The site on ClpS, the bacterial adapter protein of the ATP-dependent Clp protease, poses a problem of mixed chemistry. Aromatic and aliphatic side chains lie among aspartates, threonines and histidines, across both loops and helices. An antibody must cover the greasy surfaces without stranding the polar groups beside them.

Target sequence: MSEVASQKQSATRTRKKSKTGEPSLYKVILLNDDYTTFDFVVSVLTGIFGKSVPEAVTITADVHHKGSGICGVFTRDIAETKVDMVTQSSKKAGFPLRCTIEKA

Starting antibody Fv: VH: EVQLVQSGAEVKKPGSSVKVSCKASGYTFSNYNISWVRQAPGQGLEWMGVIFPKYGKTNYAQKFQGRVTITADESTSTAYMELSSLRSEDTAVYYCARVISLGVGSLDYWGQGTLVTVSS VL: NFMLTQPHSVSESPGKTVTISCTRSSGNILSFMVQWYQQRPGSAPTTVIYEYDKRPSGVPDRFSGSIDSSSNSASLTISGLKTEDEADYYCQSREPGKTNLVFGGGTKLTVL

Modelled complex:
């Protein structure tokens, strides 16, 4: 991703015809809901995303107050795997927690 | 302007059931959850359970599992708490309270309370 | 299971400051936000602090909340005490992984 001369092109669509040496990166984003418990979200951030407890608490507070929070930035395959892990963990725990990706 | 208005005091015999109502006004009923909390005379607050009207789900404290039933009627904006197999130890003031955030567990508005007396 | 431990009672003179503690017996307090409720005699509880340190509209700024993660505790501080502050005060938090609420045992504040 990224280059000085061509950064004005639209990101993913125009770049599909040319490749850089590095894959595109994606943000993994948790979305707020009124039912998922604070400590479950903290546990997702520490367990799936490797965050420290204080950092996970900060991100969880962002999700709670701002509507969403960034869990990390990864290549597409890894980001999709993280989303699936969050979805499966949430389903098993009985929470409606949603997780999406967005190109970085 | 958010209000939770509860039904009046009740006197019950041991072994019977009581059903307390909590009528909500001033907000969109299905957007918020309702918790029930009781307080025996001279004692502290004790959480009983919560109803999730939007998802149609309930969650009860283990102590009351099997004896408590919490329901909601969205058409009347009213939550109900029914406690069965009453004992003298169930004498308490029963409160409903609106949940600000279920994930944090915060409550913002409380009903006025309903005294339930269980005596022979 | 966990407990929230509060002092049984506290007292202080009008105009002074009091602090009421709430210690969580297990689970990191940073993961389980604390609320505080005031209950005057004969009245329903009202919320004075939520999410550790936030005040609902209409609650005076002399009410404040704090946490100390090293002792796994939260505190309610009331400065400029008034006779109207005489009440029972309850902290409250959540059980791990559940929406179950747990209240502290309550603290009777006497304003002498």
């Amino acid at each position: 991703m990224s280059e000085v001369a061509s950064q004005k092109q639209s990101a993913t669509r125009t770049r599909k015809k040319s490749k850089t040496g590095e894959p595109s990166l994606y943000k993994v984003i948790l979305l707020n809901d009124d039912y998922t418990t604070f400590d479950f979200v903290v546990s997702v951030l520490t367990g799936i995303f490797g965050k420290s407890v204080p950092e996970a608490v900060t991100i969880t507070a962002d999700v709670h107050h701002k509507g969403s929070g960034i869990c990390g930035v990864f290549t597409r395959d890894i980001a999709e795997t993280k989303v699936d892990m969050v979805t499966q963990s949430s389903k098993k725990a009985g929470f409606p927690l949603r997780c999406t990706i967005e190109k970085a | 302007e958010v209000q939770l208005v509860q039904s009046g005091a009740e006197v019950k015999k041991p072994g019977s059931s009581v059903k307390v109502s909590c009528k909500a006004s001033g907000y969109t009923f299905s957007n918020y959850n309702i918790s029930w909390v009781r307080q025996a005379p001279g004692q502290g607050l004790e959480w009983m359970g919560v109803i999730f009207p939007k998802y149609g789900k309930t969650n009860y404290a283990q102590k009351f599992q099997g004896r408590v039933t919490i329901t909601a009627d969205e058409s009347t904006s009213t939550a109900y708490m029914e406690l069965s197999s009453l004992r003298s130890e169930d004498t308490a003031v029963y409160y409903c309270a609106r949940v600000i955030s279920l994930g944090v567990g915060s409550l913002d508005y409380w009903g006025q309370g309903t005294l339930v007396t269980v005596s022979s | 299971n966990f407990m929230l431990t509060q002092p049984h009672s506290v007292s202080e003179s009008p105009g002074k400051t009091v602090t009421i503690s709430c210690t969580r017996s297990s689970g990191n307090i940073l993961s389980f936000m604390v609320q505080w409720y005031q209950q005057r005699p004969g009245s329903a509880p009202t919320t004075v602090i939520y999410e550790y340190d936030k005040r609902p509209s209409g609650v005076p700024d002399r009410f404040s909340g704090s946490i100390d993660s090293s002792s796994n505790s939260a505190s309610l501080t009331i400065s400029g005490l008034k006779t109207e502050d005489e009440a029972d005060y309850y902290c409250q938090s959540r059980e791990p992984g559940k929406t179950n609420l747990v209240f502290g045992g309550g603290t009777k504040l006497t304003v002498l």

All structures and binding outcomes here come from a model that predicts the complex and rates its interface, and none is measured. Numbering runs sequentially along each chain, not by an antibody scheme. Antibody residues are marked VH or VL, and unmarked residues belong to ClpS. Each variant is built on and compared with the reference, the best design so far.

## Variant 1: VH Y55N

The CDR-H2 swap VH Y55N is predicted to leave binding about unchanged. VH Tyr55 rests against the target's Tyr35, whereas the asparagine hydrogen-bonds to it. The polar contact may roughly repay the lost ring packing, and the starting design remains the reference.

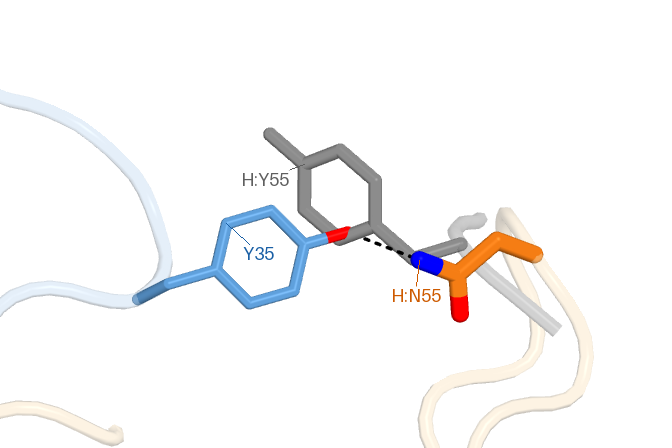
VH Y55N beside target Tyr35, with the old side chain in gray, the new one in orange and the target in blue. Here and below, any dashes link polar atoms that lie close in one sampled model; the description keeps to bonds found in a majority of the models.

## Variant 2: VL P96S/T99S

VL P96S/T99S, in CDR-L3, is expected to hurt binding and is dropped. VL Pro96 only grazes Asp39, as VL Thr99 does Thr37, yet with two serines the antibody cannot be placed reliably. Such faint contacts do not explain the loss, though a more flexible loop might.

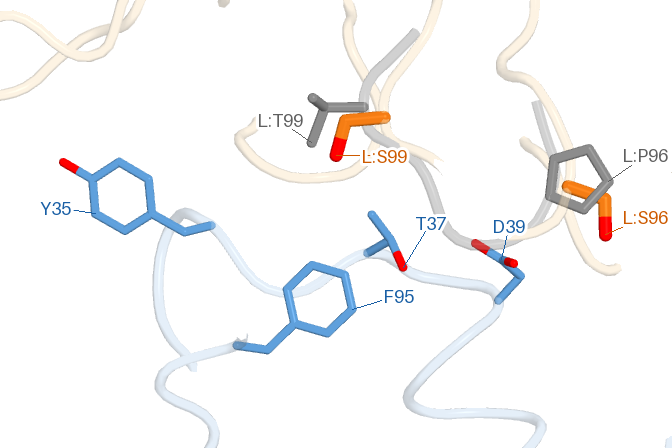
VL P96S/T99S overlaid on the reference pose, with target Tyr35, Thr37, Asp39 and Phe95.

## Variant 3: VH S101E, VL E51A

Combining VH S101E with VL E51A is predicted to diminish binding. In the reference, VH Ser101 of CDR-H3 just reaches His64, while VL Glu51 of CDR-L2 hydrogen-bonds to His64 and His65. Alanine cannot make those bonds, and the new glutamate may sit uncomfortably near the target's aspartates. The pose is uncertain, so either could be responsible, and neither is kept.

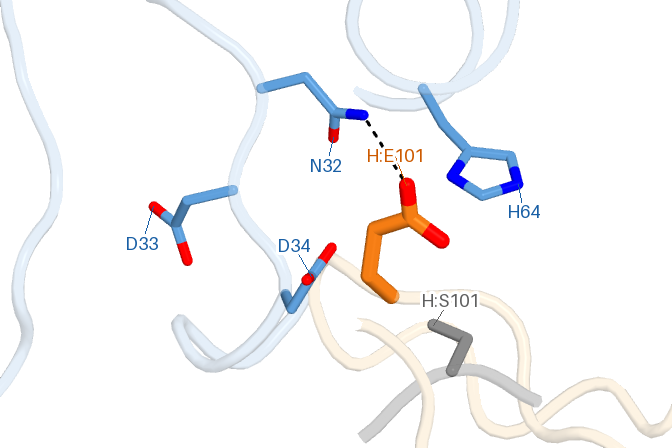
VH S101E with target Asn32, Asp33, Asp34 and His64.

## Variant 4: VH G103L, VL S31G

VH G103L with VL S31G is expected to hurt, so the reference stands. VH Gly103 forms a main-chain hydrogen bond with the backbone of Phe38, and VL Ser31 lies against Asp39. The variant has no dependable pose. Leucine may crowd the close backbone approach, or glycine may give up useful contact in CDR-L1.

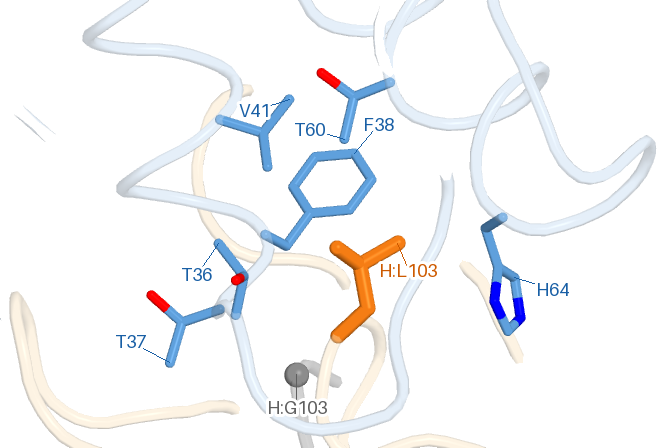
VH G103L among target Thr36, Thr37, Phe38, Val41, Thr60 and His64.

## Variant 5: VL R94Q

The single swap VL R94Q is predicted to diminish binding sharply and is set aside. VL Arg94, in CDR-L3, leans on Thr37 and forms a salt bridge with Asp39. Neutral glutamine cannot supply that charge pairing, and the model finds no convincing placement, which suggests that the starting design depends on the arginine.

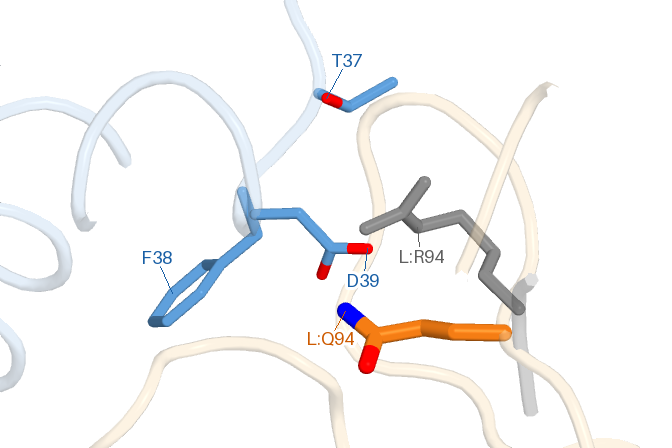
VL R94Q with target Thr37, Phe38 and Asp39.

## Variant 6: VH L102N, VL G97E

Together, VH L102N and VL G97E are expected to hurt binding, and both are discarded. VH Leu102 lies against Tyr35, and the backbone of VL Gly97 hydrogen-bonds to Asp39. The new contacts cannot be read with confidence. Asparagine may be a poorer partner for the aromatic ring, and glutamate would bring negative charge close to Asp39.

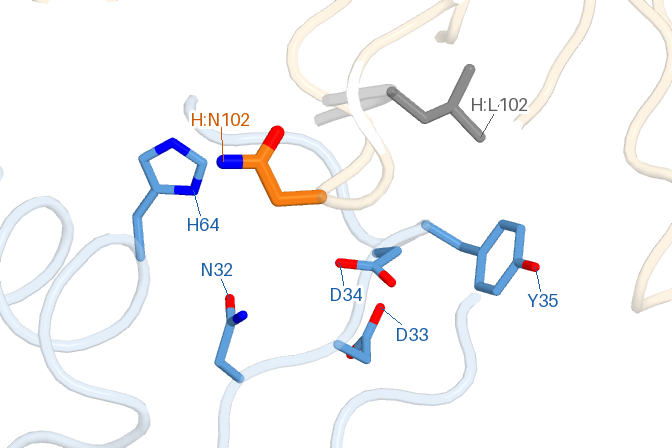
VH L102N overlaid on the reference pose, near target Asp33, Asp34, Tyr35 and His64.

## Variant 7: VL S31I

VL S31I, in CDR-L1, is predicted to boost binding and becomes the reference. Isoleucine keeps the serine's contact with Asp39 and extends to Val42, so the gain plausibly comes from covering a nonpolar part of the target helix. Elsewhere, VH Lys57 now meets Tyr35 and VH Leu102 meets Asp34, suggesting that the whole antibody settles more closely.

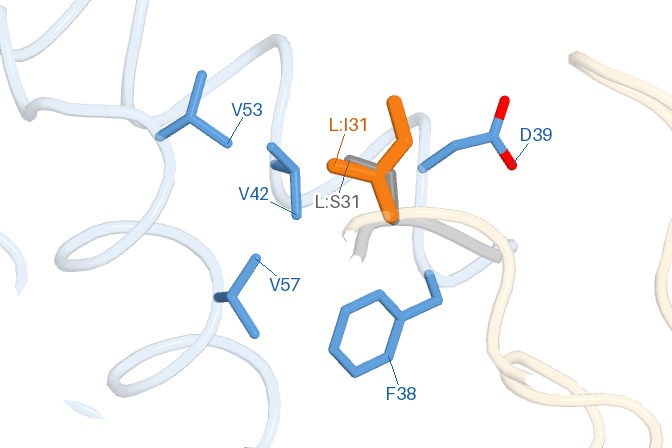
VL S31I with target Phe38, Asp39, Val42, Val53 and Val57.

## Variant 8: VH L102V

VH L102V is expected neither to help nor to hurt. Valine touches Asp34 and Tyr35 as leucine does, so a shorter hydrophobic side chain seems sufficient at this CDR-H3 position. A salt bridge appears between VH Lys54 and Asp34 without a net gain, and the reference keeps its leucine.

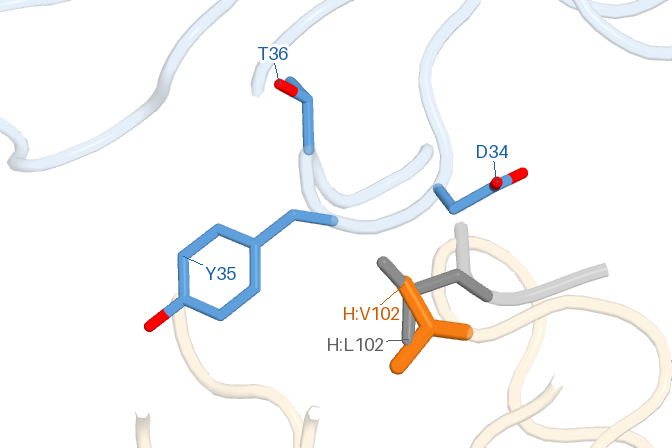
VH L102V beside target Asp34, Tyr35 and Thr36.

## Variant 9: VL M33V

Predicted binding holds steady with VL M33V, which is not adopted. Methionine and valine both contact Phe38 from CDR-L1, and VL Lys54 picks up contact with His65. The phenyl ring apparently accepts a compact nonpolar neighbor as readily as a long one.

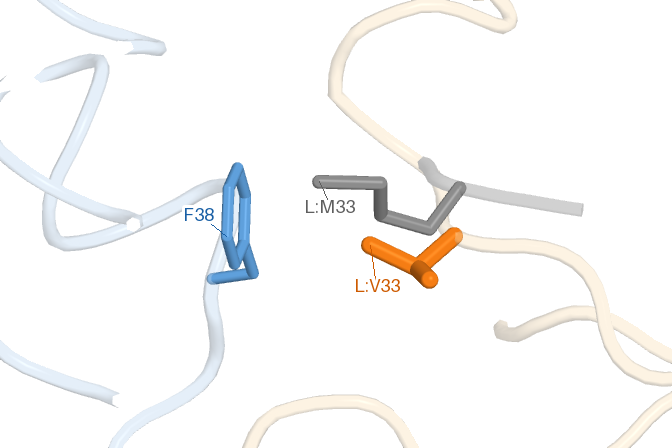
VL M33V next to target Phe38.

## Variant 10: VH L102V, VL R94Q

Pairing VH L102V with VL R94Q is predicted to boost binding, and both swaps enter the reference. VH Val102 retains contact with Asp34 and Tyr35, while VL Gln94 gives up the Asp39 salt bridge and only brushes Thr37. These contacts do not explain the gain.

Alone, the valine swap is neutral on the same reference, and the glutamine swap is very damaging in the starting design. Perhaps VL Ile31, with or without the valine, makes the salt bridge dispensable. A swap's result in one background need not hold in another.

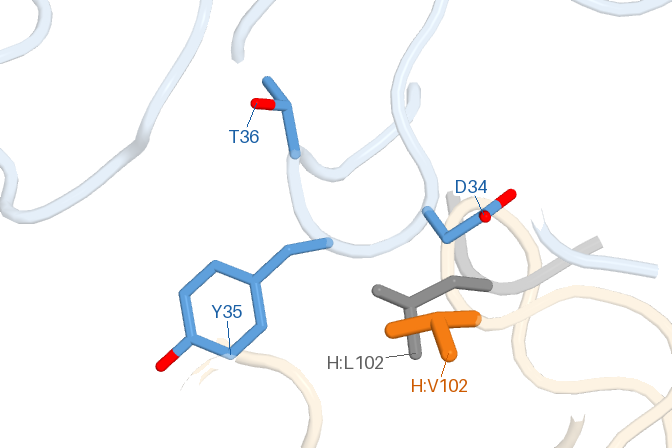
VH L102V, one swap of the pair, with target Asp34, Tyr35 and Thr36.

## Variant 11: VL L30W/G97D

VL L30W/G97D is expected to hurt badly and goes no further. VL Leu30 has only marginal contact with Val57, while VL Gly97 bonds to Asp39 through its backbone. No trustworthy pose emerges. Tryptophan may be too bulky, or aspartate may repel Asp39 and distort the loop.

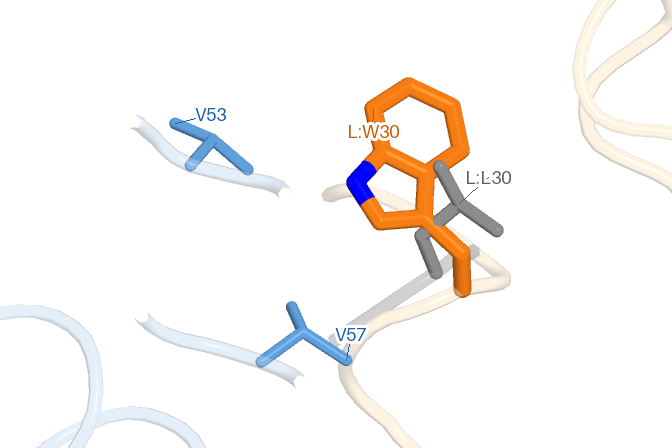
VL L30W overlaid on the reference pose, with target Val53 and Val57.

## Variant 12: VH F52I, VL F32N

The swaps VH F52I and VL F32N are predicted to diminish binding and are not retained. VH Ile52 still contacts Tyr35, and VL Asn32 stays against Asp39 while adding a hydrogen bond. However, VH Val104 shifts from Phe38 to His64, and VL Ile31 loses Val42 while gaining a backbone bond to Asp39. The added polar bonds seem not to repay the lost nonpolar packing.

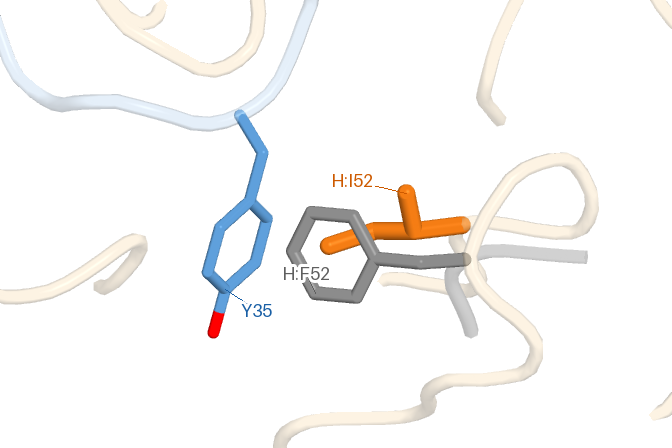
VH F52I beside target Tyr35.

## Variant 13: VH F52H, VL T99S

VH F52H plus VL T99S is expected to hurt, leaving the reference in place. Histidine hardly reaches Tyr35, where VH Phe52 sits snugly. VL Ser99 keeps the threonine's faint contact with Thr37 but not with Tyr35, and VL Ile31 loses Asp39. Looser enclosure of Tyr35 is a plausible cause, to which either swap could contribute.

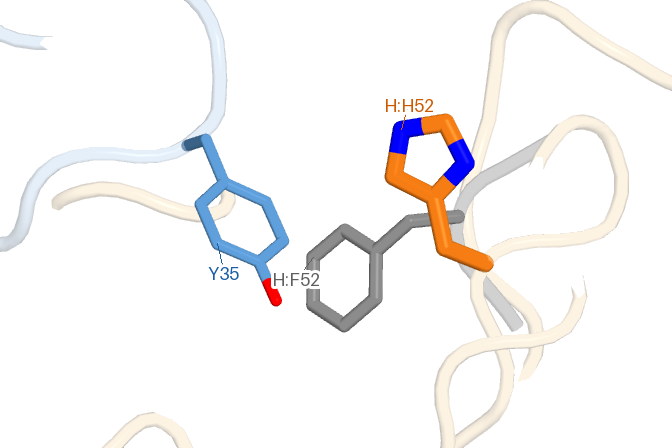
VH F52H beside target Tyr35.

## Variant 14: VH I100L, VL M33P

VH I100L with VL M33P is expected to help binding, and both are carried forward. Neither residue at VH position 100 touches the target consistently, and VL Pro33 contacts Phe38 as methionine does. The contacts therefore offer no clear reason. Proline may stiffen CDR-L1, or leucine may adjust the base of CDR-H3.

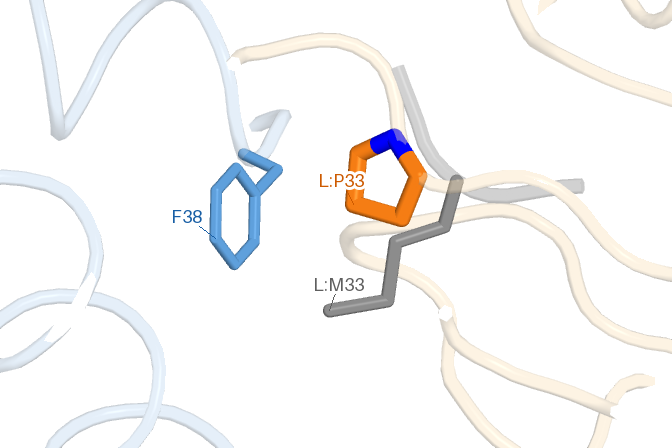
VL M33P next to target Phe38.

## Variant 15: VL I31A/F32N

VL I31A/F32N is predicted to diminish binding greatly and is rejected. In the reference, VL Ile31 spans Asp39 and Val42, and VL Phe32 lies against Asp39. The variant cannot be positioned with confidence, but shrinking both neighbors probably strips much of the packing from CDR-L1.

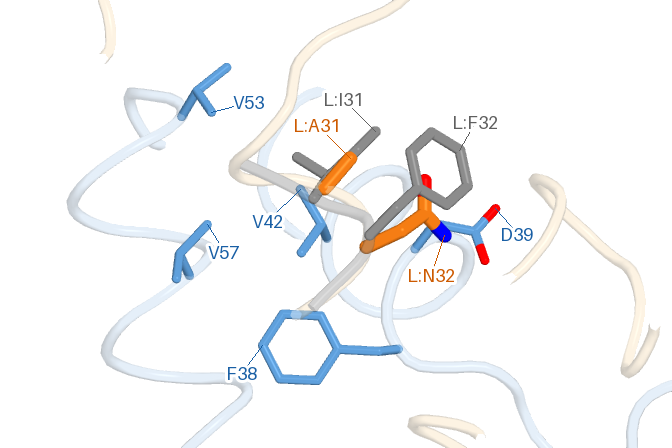
VL I31A/F32N with target Phe38, Asp39, Val42, Val53 and Val57.

## Variant 16: VL N28F/P96R

With VL N28F/P96R, expected binding is about the same, and the reference is unchanged. VL Phe28 settles against Val53, which the asparagine only skims. VL Arg96 remains as peripheral to Asp39 as the proline and forms no salt bridge. Extra contact at this edge appears to add little, unless the swaps offset each other.

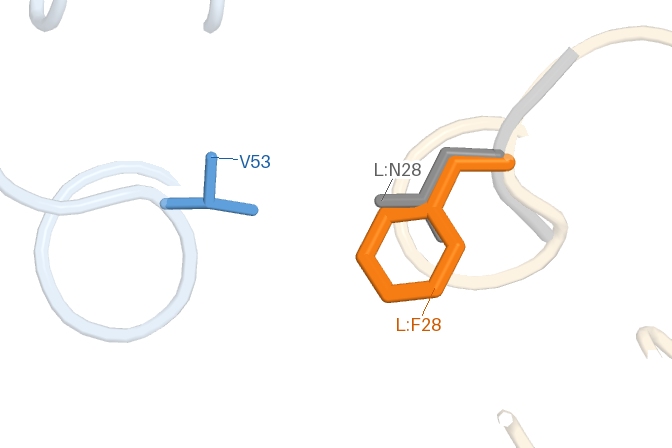
VL N28F beside target Val53.

## Variant 17: VH Y55R, VL K98R

VH Y55R together with VL K98R is expected to hurt severely, and neither is kept. By now VH Tyr55 covers the target's Asp34, Tyr35 and Pro96, whereas VL Lys98 scarcely meets Thr37. Losing the tyrosine's broad contact is the likelier cause, although the pose is unreliable and the swaps are not tested separately.

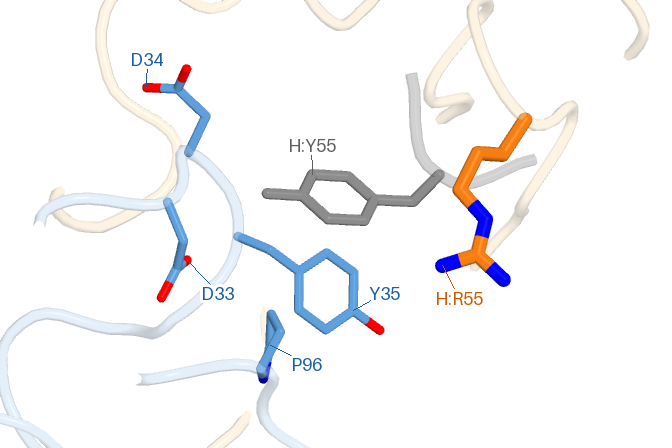
VH Y55R overlaid on the reference pose, with target Asp33, Asp34, Tyr35 and Pro96.

## Variant 18: VL P33L/T99R

VL P33L/T99R is predicted to diminish binding steeply and is dropped. VL Leu33 still touches Phe38. VL Arg99, replacing a barely engaged threonine, hydrogen-bonds to Tyr35 and lies along Tyr35, Thr37 and Phe95. VL Gln94 gains contact with Thr37 and a hydrogen bond to Asp39, but the backbone bond from VL Gly97 to Asp39 disappears. Losing that bond or the proline's rigidity may outweigh all the new contacts.

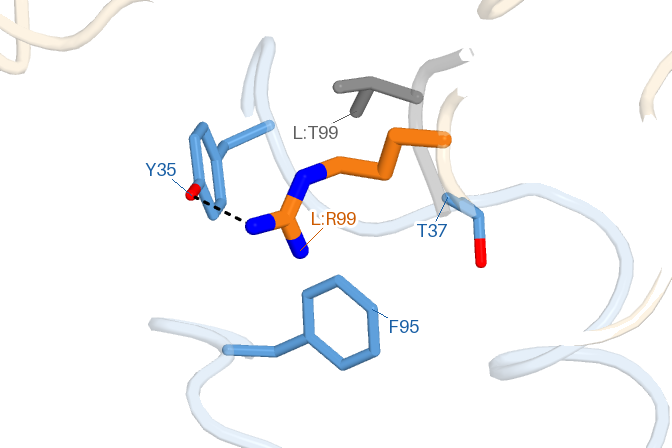
VL T99R with target Tyr35, Thr37 and Phe95.

## The resulting design

The best design is variant 14, which carries VH I100L/L102V and VL S31I/M33P/R94Q. It is predicted to bind far better than the start, with moderate confidence in the modelled interface.

Final sequence: VH: EVQLVQSGAEVKKPGSSVKVSCKASGYTFSNYNISWVRQAPGQGLEWMGVIFPKYGKTNYAQKFQGRVTITADESTSTAYMELSSLRSEDTAVYYCARVLSVGVGSLDYWGQGTLVTVSS VL: NFMLTQPHSVSESPGKTVTISCTRSSGNILIFPVQWYQQRPGSAPTTVIYEYDKRPSGVPDRFSGSIDSSSNSASLTISGLKTEDEADYYCQSQEPGKTNLVFGGGTKLTVL

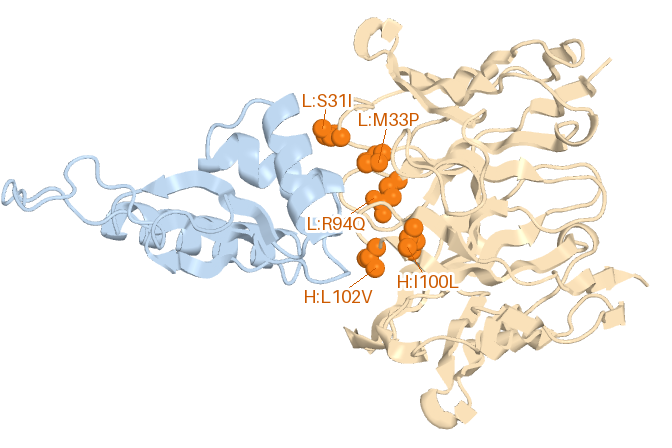
The final complex, with ClpS in pale blue, the antibody in pale orange and side chains that differ from the start as orange spheres.

The predictions favor a binder that surrounds Tyr35, here with VH Phe52, VH Tyr55, VH Lys57 and an aliphatic residue at VH position 102, while VH Lys54 pairs with neighboring Asp34. Along the target helix they favor nonpolar side chains: VL Ile31 reaching Val42, VL Phe32 against Asp39, and VL Pro33 and VH Val104 against Phe38. Of the retained swaps, only VL S31I shows a predicted gain on its own.

The favored polar contacts are backbone hydrogen bonds from VH Gly103 to Phe38 and from VL Gly97 to Asp39, plus the bond from VL Glu51 to His65. A salt bridge to Asp39 appears important at the start, but glutamine is preferred at VL position 94 once VL Ile31 and VH Val102 are present.

The predictions argue against acidic residues at VL position 97, bulk at VH position 103, arginine at VH position 55, and smaller or more polar replacements for VH Phe52, VL Ile31 and VL Phe32. These cautions rest mostly on paired swaps, so individual blame is uncertain. Extra contacts alone are a poor guide, especially when they displace existing packing or a backbone hydrogen bond.